User: A phenylalanine on one of the target's helices sits beside a strand whose backbone is open to pairing. The target is a DUF5615 domain-containing protein from Rhodobacterales, and the binder is an 89-residue minibinder.

Target: MKFLIDECLSIALVELAIEAGHVESAHVTRRGMQGWKDHQLMHAIIDDDWTLVTRNSDDFRPRSGSTSQTPCYLGQSLHAGLVCLNLPTGSGRDGQIQYFQTALKFIGNPGDLVNKVLEVDPSPENVEQVVLRIYDFPDDKV

Starting binder: MLSAEEALRLLMDFLRKHGLLQNFEFLRVIAPTARVDEETNIETHEFVLEFRDEETGEIEPIDVTLRYNRKTGDIEVTLTVPPPSRRRQ

Co-folded model of the target and the binder:
Amino acid sequence: MKFLIDECLSIALVELAIEAGHVESAHVTRRGMQGWKDHQLMHAIIDDDWTLVTRNSDDFRPRSGSTSQTPCYLGQSLHAGLVCLNLPTGSGRDGQIQYFQTALKFIGNPGDLVNKVLEVDPSPENVEQVVLRIYDFPDDKV
Amino acid sequence: MLSAEEALRLLMDFLRKHGLLQNFEFLRVIAPTARVDEETNIETHEFVLEFRDEETGEIEPIDVTLRYNRKTGDIEVTLTVPPPSRRRQ
Repeated sequence: MKFLIDECLSIALVELAIEAGHVESAHVTRRGMQGWKDHQLMHAIIDDDWTLVTRNSDDFRPRSGSTSQTPCYLGQSLHAGLVCLNLPTGSGRDGQIQYFQTALKFIGNPGDLVNKVLEVDPSPENVEQVVLRIYDFPDDKV
Repeated sequence: MLSAEEALRLLMDFLRKHGLLQNFEFLRVIAPTARVDEETNIETHEFVLEFRDEETGEIEPIDVTLRYNRKTGDIEVTLTVPPPSRRRQ
């Protein structure tokens, strides 16, 4: 897979992806995309078949009952997947590494997240545990 | 409502289709449970699946939940991953 690590996440996550065999993975700052608006980023993601990794999940997948904000994955009939690192508030680089390593361990290589969202959350019962949720997105064919 | 066997097949087909846990050898299922919410039509099937981690050779139980919408056919798979074992002595 080709992971694109979002601006607000550490460049160290690219190394994790490469070590897991996803050798074309990159960070937005190394692709000249830093400071891009979401709609610009979304165009590049779709055109180059990137799998986005973000901690700003609400910007890319709509929340129930919220005002729709474009650009997001809602309008995409075909995409290479979205990885949401839903880290606790105040989590730093080590938390990012833990969450993404957990996701990589279970995605495998080559993996397939076409038209999927992978959510990585802390367990409500044990903050040291990580919960992975995988579902189709968009849930209807628009 | 899906039987435990039907739910397990649906779950394993989903994991295989998406390449999930492909570095793990599936060994067995432990005591599945199921319930349905009549208001939402969502079936919740809970499993403990035993896998062998092919990198370490260790057997790891993984809690897996399949949520199945019996009206739409939509599924959501949840995996609860144990804490990292690097701190075991």

How do they meet?

Advisor: That phenylalanine is the target's Phe106, contacted by binder Leu21, Phe24, Ile62 and Val81. The binder's fifth strand pairs with target Val130, Leu132 and Ile134, while its first helix lies against target Lys116. All structures and outcomes here are computed, with no experimental confirmation. Each mutant is compared with the parent, the best design so far.

User: What do L21F and L79K do together?

Advisor: Binder Leu21, in a loop, and Leu79, in the fifth strand, pack against target Phe106 and Leu132 respectively, each also pairing with that residue's backbone. Predicted binding is far weaker, and the mutant is dropped. No reliable pose emerges. A charged lysine in a greasy spot could be costly, as could the bulkier ring, but their effects cannot be separated.

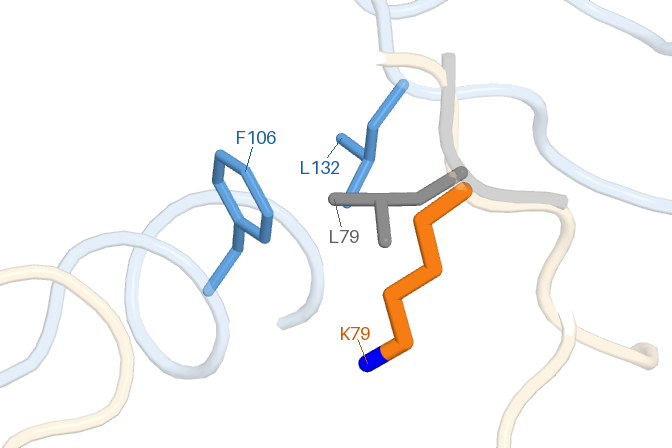
L79K beside target Phe106 and Leu132, with the old side chain gray, the new one orange and target residues blue. Here and below, any dashes link polar atoms that lie close in one sampled model; the text counts only contacts that most of the models share.

User: And E76W?

Advisor: Glu76, in the binder's fifth strand, forms a salt bridge with target Arg133. The mutation is predicted to diminish binding, so the parent stays. The complex has no dependable pose, leaving it unclear whether lost charge or added bulk is responsible.

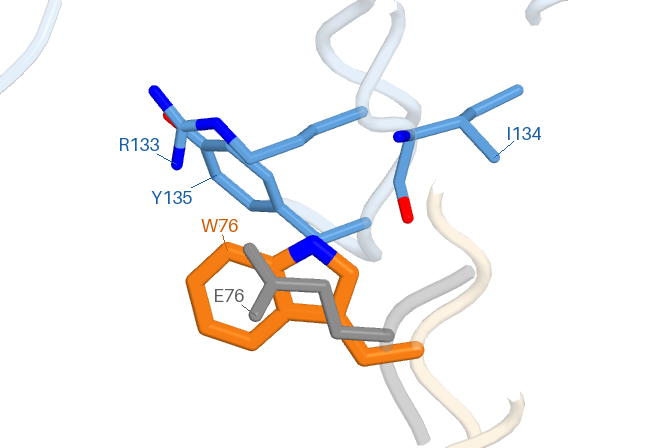
E76W with target Arg133, Ile134 and Tyr135.

User: How does L20M fare?

Advisor: Leu20, in the loop after the binder's first helix, rests on target Ile134. Predicted binding is stronger, and this mutant becomes the parent. Met20 keeps that contact and also reaches target Phe106 and Ile107. Its longer, flexible chain probably suits the hydrophobic space between the target's helix and strand.

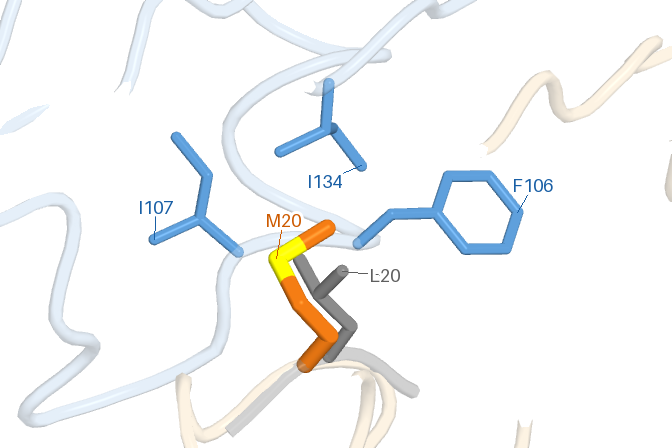
L20M with target Phe106, Ile107 and Ile134.

User: What about H18S, in the first helix?

Advisor: Binder His18 lies against target Lys116 and makes a backbone hydrogen bond with Asp112. Serine is predicted to boost binding and is carried forward. It only grazes the target, but binder Phe14, Val77 and Thr80 gain contacts with target Tyr135, Ile134 and Gln129, while others lapse, including the salt bridge from binder Asp53 to target Lys105. A smaller side chain may let the binder settle better along the strand.

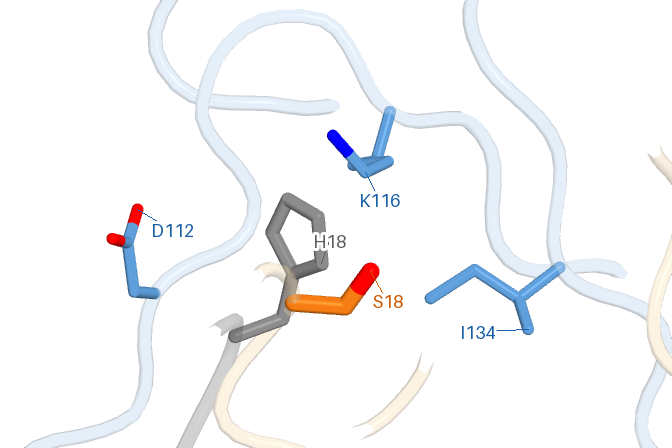
H18S with target Asp112, Lys116 and Ile134.

User: Suppose K17E is combined with P84D.

Advisor: Lys17, in the binder's first helix, brushes target Asp112, and Pro84, in the loop beyond the fifth strand, packs against target Gln101 and Thr102. Predicted binding is essentially unchanged, so neither is kept. Glu17 sits near the like-charged target Asp136 and Asp84 finds no stable partner, though new contacts from binder Val81 to target Thr102 and Gln129 may compensate.

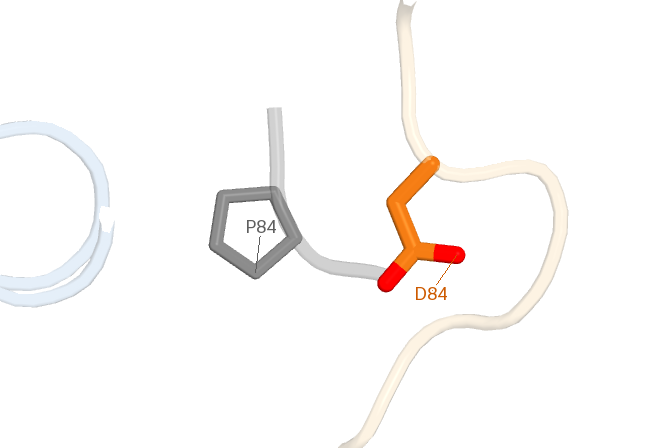
P84D, with the old binder laid onto the new pose and no target residue near enough to draw.

User: What happens with G19H and E76D?

Advisor: The binder's loop residue Gly19 skims target Phe106, Ile107 and Asp112, while Glu76 now touches target Tyr135 as well as bridging to Arg133. The pair is predicted to diminish binding sharply and is discarded. His19 hydrogen-bonds to Asp112. Asp76 keeps the salt bridge but loses Tyr135, and binder Phe14 and Val77 lose packing too. Either the shorter acid or the loss of glycine's flexibility could be responsible.

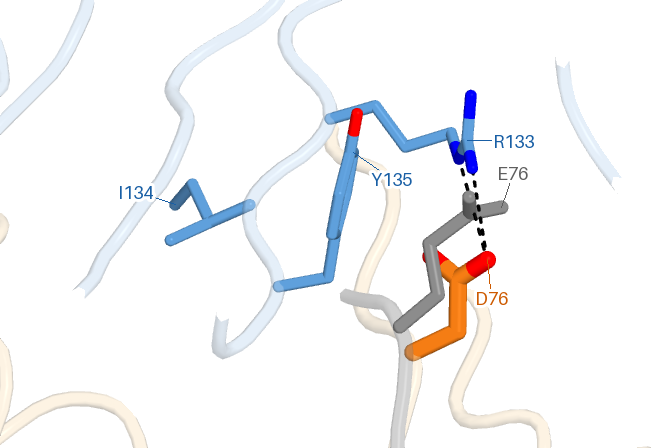
E76D with target Arg133, Ile134 and Tyr135.

User: How about E76F, L79M and P84A at once?

Advisor: Binder Glu76 contacts target Arg133 and Tyr135, Leu79 contacts Phe106 and Leu132, and Pro84 contacts Gln101 and Thr102. Predicted binding is weaker, and the parent stands. Phe76 holds only Tyr135, Met79 keeps leucine's partners, and Ala84 has no lasting contact. Binder Leu21 also loses its packing and backbone bond to Phe106, which may matter, but no single mutation can be blamed.

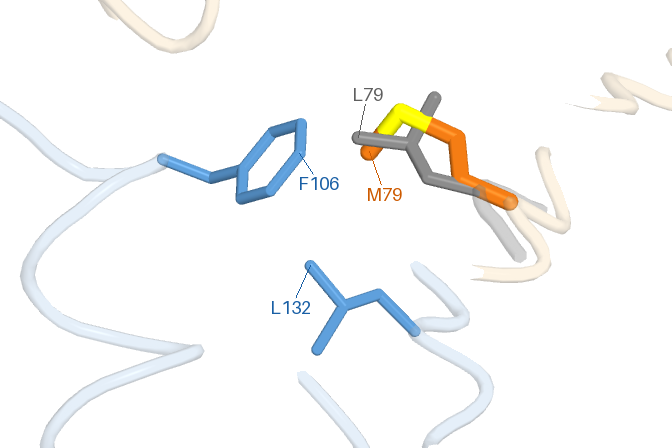
L79M with target Phe106 and Leu132.

User: And V77Y with V81L, both in the fifth strand?

Advisor: Binder Val77 pairs with and packs against target Ile134, while Val81 pairs with target Val130 and touches Phe106. Predicted binding is much weaker, so both valines stay. The backbone bonds survive, but Tyr77 no longer packs on Ile134, and Leu81 trades Phe106 for Thr102 and Leu132. Binder Phe14, Met20 and Phe24 also lose contacts, suggesting that the larger side chains disturb the wider fit.

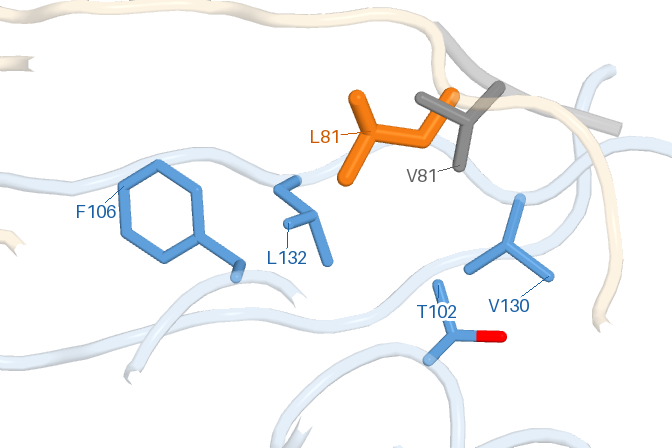
V81L with target Thr102, Phe106, Val130 and Leu132.

User: What do D74N and P83I do?

Advisor: Asp74, in the binder's fifth strand, sits against the like-charged target Asp139, and Pro83, just past that strand, touches target Gln98 and Val130. Together the mutations are predicted to boost binding, giving a new parent. Asn74 removes the repulsion. Ile83 adds packing against target Glu128 and Gln129 and a backbone hydrogen bond with Glu128, plausibly because it has the amide hydrogen that proline lacks. Either or both could explain the gain.

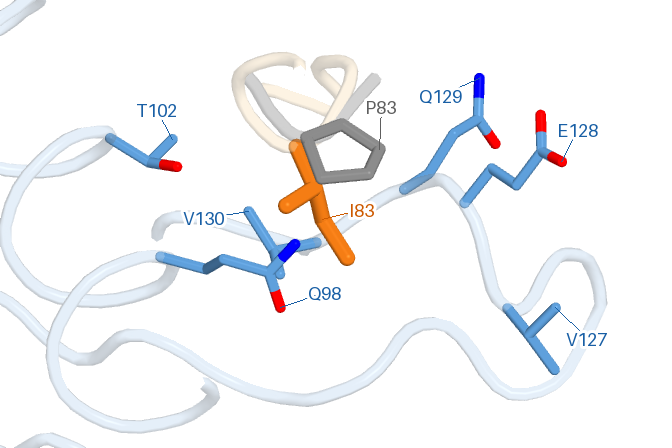
P83I with target Gln98, Glu128, Gln129 and Val130.

User: What does the charge reversal D53R do?

Advisor: In this parent, Asp53 on the binder's third strand again forms a salt bridge with target Lys105. Predicted binding holds about level, and the mutation is not adopted. Arg53 packs against Lys105 despite their like charges, and binder Leu79 regains a contact with target Phe106. The bridge appears dispensable.

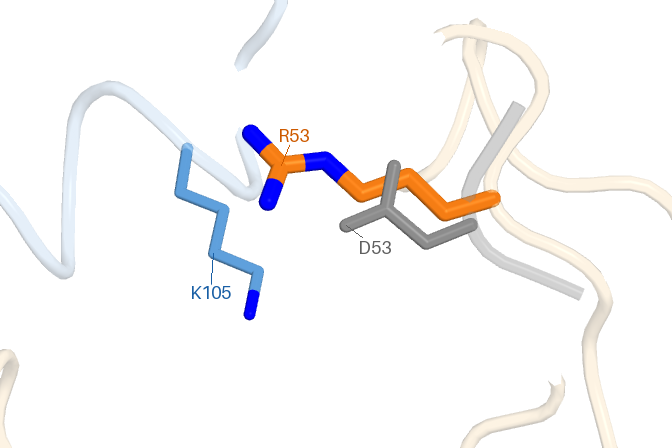
D53R with target Lys105.

User: What about T80V, P82L and P84A together?

Advisor: In the binder's fifth strand, Thr80 lies against target Gln129 and Pro82 grazes Thr102, Glu128 and Gln129. Pro84 rests on target Gln101 and Thr102. Predicted binding is stronger, and all three are carried forward. Val80 and Leu82 keep much the same contacts, while Ala84 adds a hydrogen bond to Thr102 through its backbone, and binder Ile83 reaches target Tyr99. Removing prolines may let this stretch adapt to the target's helix, though the credit belongs to the set.

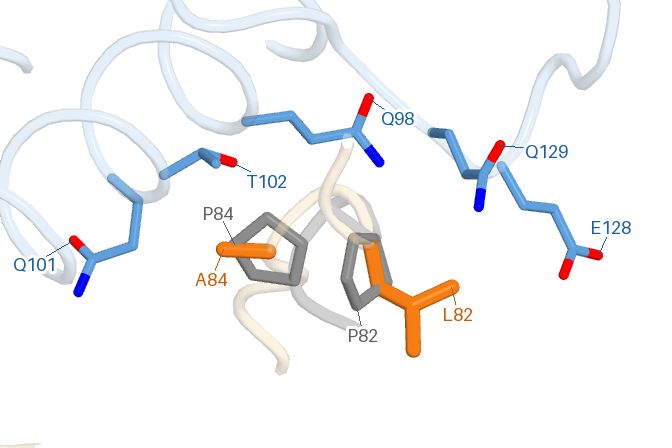
P84A and P82L with target Gln98, Gln101, Thr102, Glu128 and Gln129.

User: How does a mutant with F14T, G19M and E76Q fare?

Advisor: Phe14, in the binder's first helix, covers target Lys116, Ile134 and Tyr135. Gly19 skims the region around target Asp112, and Glu76 contacts Arg133 and Tyr135. The combination is predicted to diminish binding and is set aside. Thr14 makes no consistent contact, Met19 lies against target Pro110, Gly111 and Asp112, and Gln76 replaces the salt bridge with a hydrogen bond. Losing the ring's broad packing is a plausible cause, but it is not isolated.

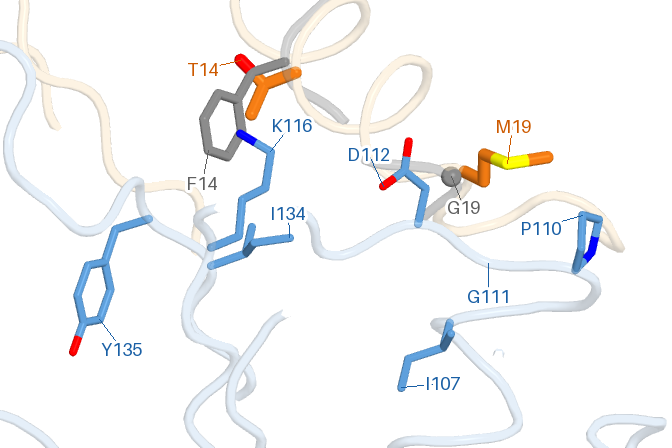
G19M and F14T with target Pro110, Gly111, Asp112, Lys116, Ile134 and Tyr135.

User: And E76F alone?

Advisor: Binder Glu76 still bridges to target Arg133 and packs against it and Tyr135. Predicted binding barely moves, so glutamate stays. Phe76 touches only Tyr135, and ring packing may offset the missing bridge. The charge therefore seems inessential here, which hints that tryptophan's problem was size, although that was in an earlier parent.

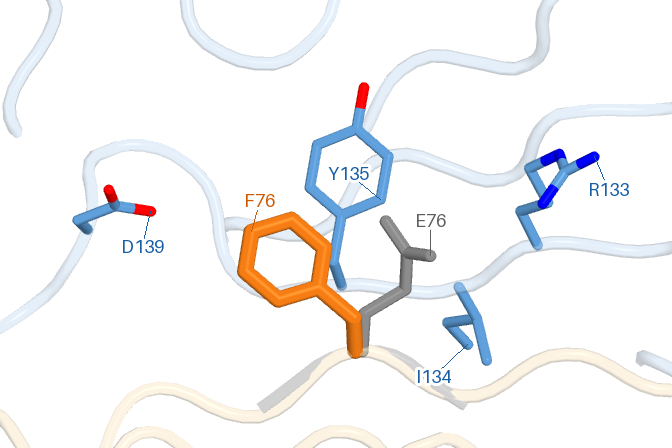
E76F with target Arg133, Ile134, Tyr135 and Asp139.

User: What does L79W do?

Advisor: Binder Leu79 pairs with target Leu132 and packs against it. Tryptophan is predicted to diminish binding and is not kept. It reaches target Phe106 and Ile134 as well, but binder Val81 loses its contact with Leu132. The large ring may crowd its neighbours, so extra contacts need not mean a better fit.

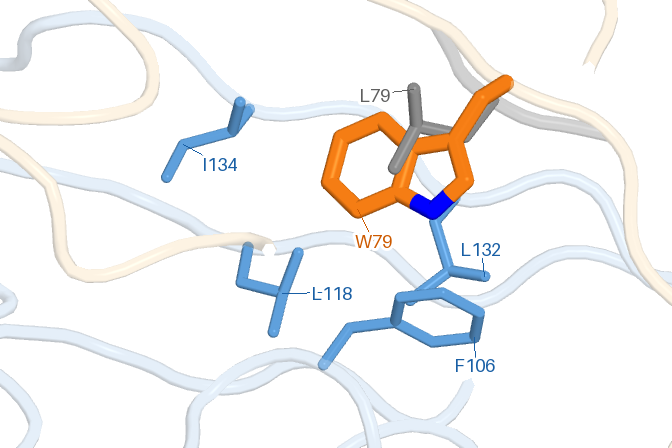
L79W with target Phe106, Leu118, Leu132 and Ile134.

User: What about Q22T with L82S?

Advisor: The binder's loop residue Gln22 brushes the target from Ile107 to Gly111, and Leu82 lightly touches target Thr102, Glu128 and Gln129. Predicted binding is about the same, and the parent is retained. Both replacements remain at the fringe, which probably explains the tolerance. The bridge from binder Asp53 to target Lys105 disappears at no evident cost.

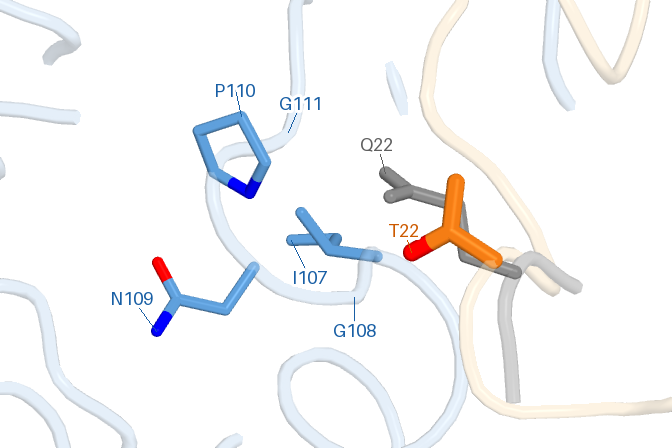
Q22T with target Ile107, Gly108, Asn109, Pro110 and Gly111.

User: And V81L by itself?

Advisor: Binder Val81 packs against target Phe106 and Leu132 and pairs with Val130. With leucine, predicted binding is weaker, so valine remains. Leu81 keeps all those partners and adds target Thr102, so the contacts do not explain the loss. Valine's compact, strand-favoring shape may simply fit better, consistent with the earlier mutant containing V81L.

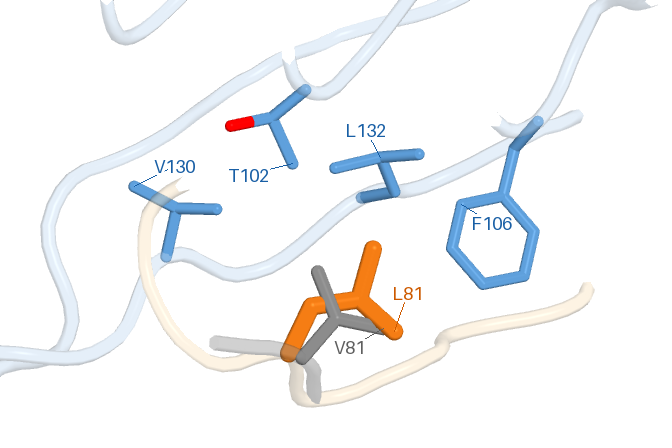
V81L with target Thr102, Phe106, Val130 and Leu132.

User: What happens with F24I?

Advisor: Phe24, on the binder's first strand, lies against target Lys105 and Phe106. The mutation is predicted to diminish binding and is left out. Ile24 keeps Phe106 but loses Lys105, probably because it lacks the breadth of a ring that can span both.

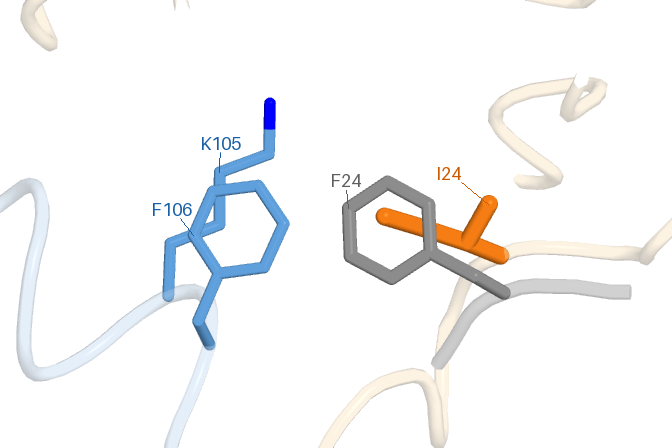
F24I with target Lys105 and Phe106.

User: Which design is best overall, and what does this target want?

Advisor: The best carries H18S, L20M, D74N, T80V, P82L, P83I and P84A. Its modelled interface is confident, and its predicted binding is far stronger than the starting binder's.

Final binder: MLSAEEALRLLMDFLRKSGMLQNFEFLRVIAPTARVDEETNIETHEFVLEFRDEETGEIEPIDVTLRYNRKTGNIEVTLVVLIASRRRQ

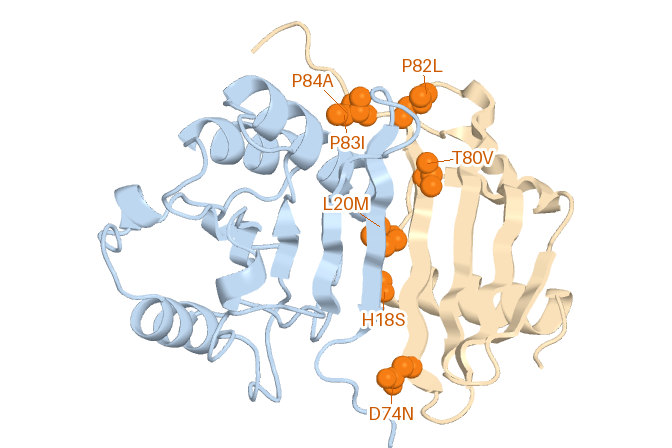
The final complex, with the target pale blue, the binder pale orange and side chains that differ from the start as orange spheres.

The predictions favor a binder strand that pairs through positions 77, 79, 81 and 83 with target Ile134, Leu132, Val130 and Glu128, alongside hydrophobic cover for target Phe106. Moderate sizes suit that strand: leucine over tryptophan at 79, and valine over leucine at 81. Around it, they favor flexible methionine at 20, an aromatic ring at 24 and a small serine at 18. Binder Leu21 and Phe14 also carry the interface, though neither is mutated alone.

With less certainty, since these mutations come in groups, the predictions favor a neutral residue at 74 beside target Asp139, and nonpolar residues in place of proline at 83 and 84. The binder's salt bridges to target Lys105 and Arg133, from positions 53 and 76, appear negotiable, as do fringe positions 22 and 82. They disfavor tryptophan at 76 and added bulk in the middle of the paired strand, and they give reason for caution about a charge at 79 or replacing Gly19.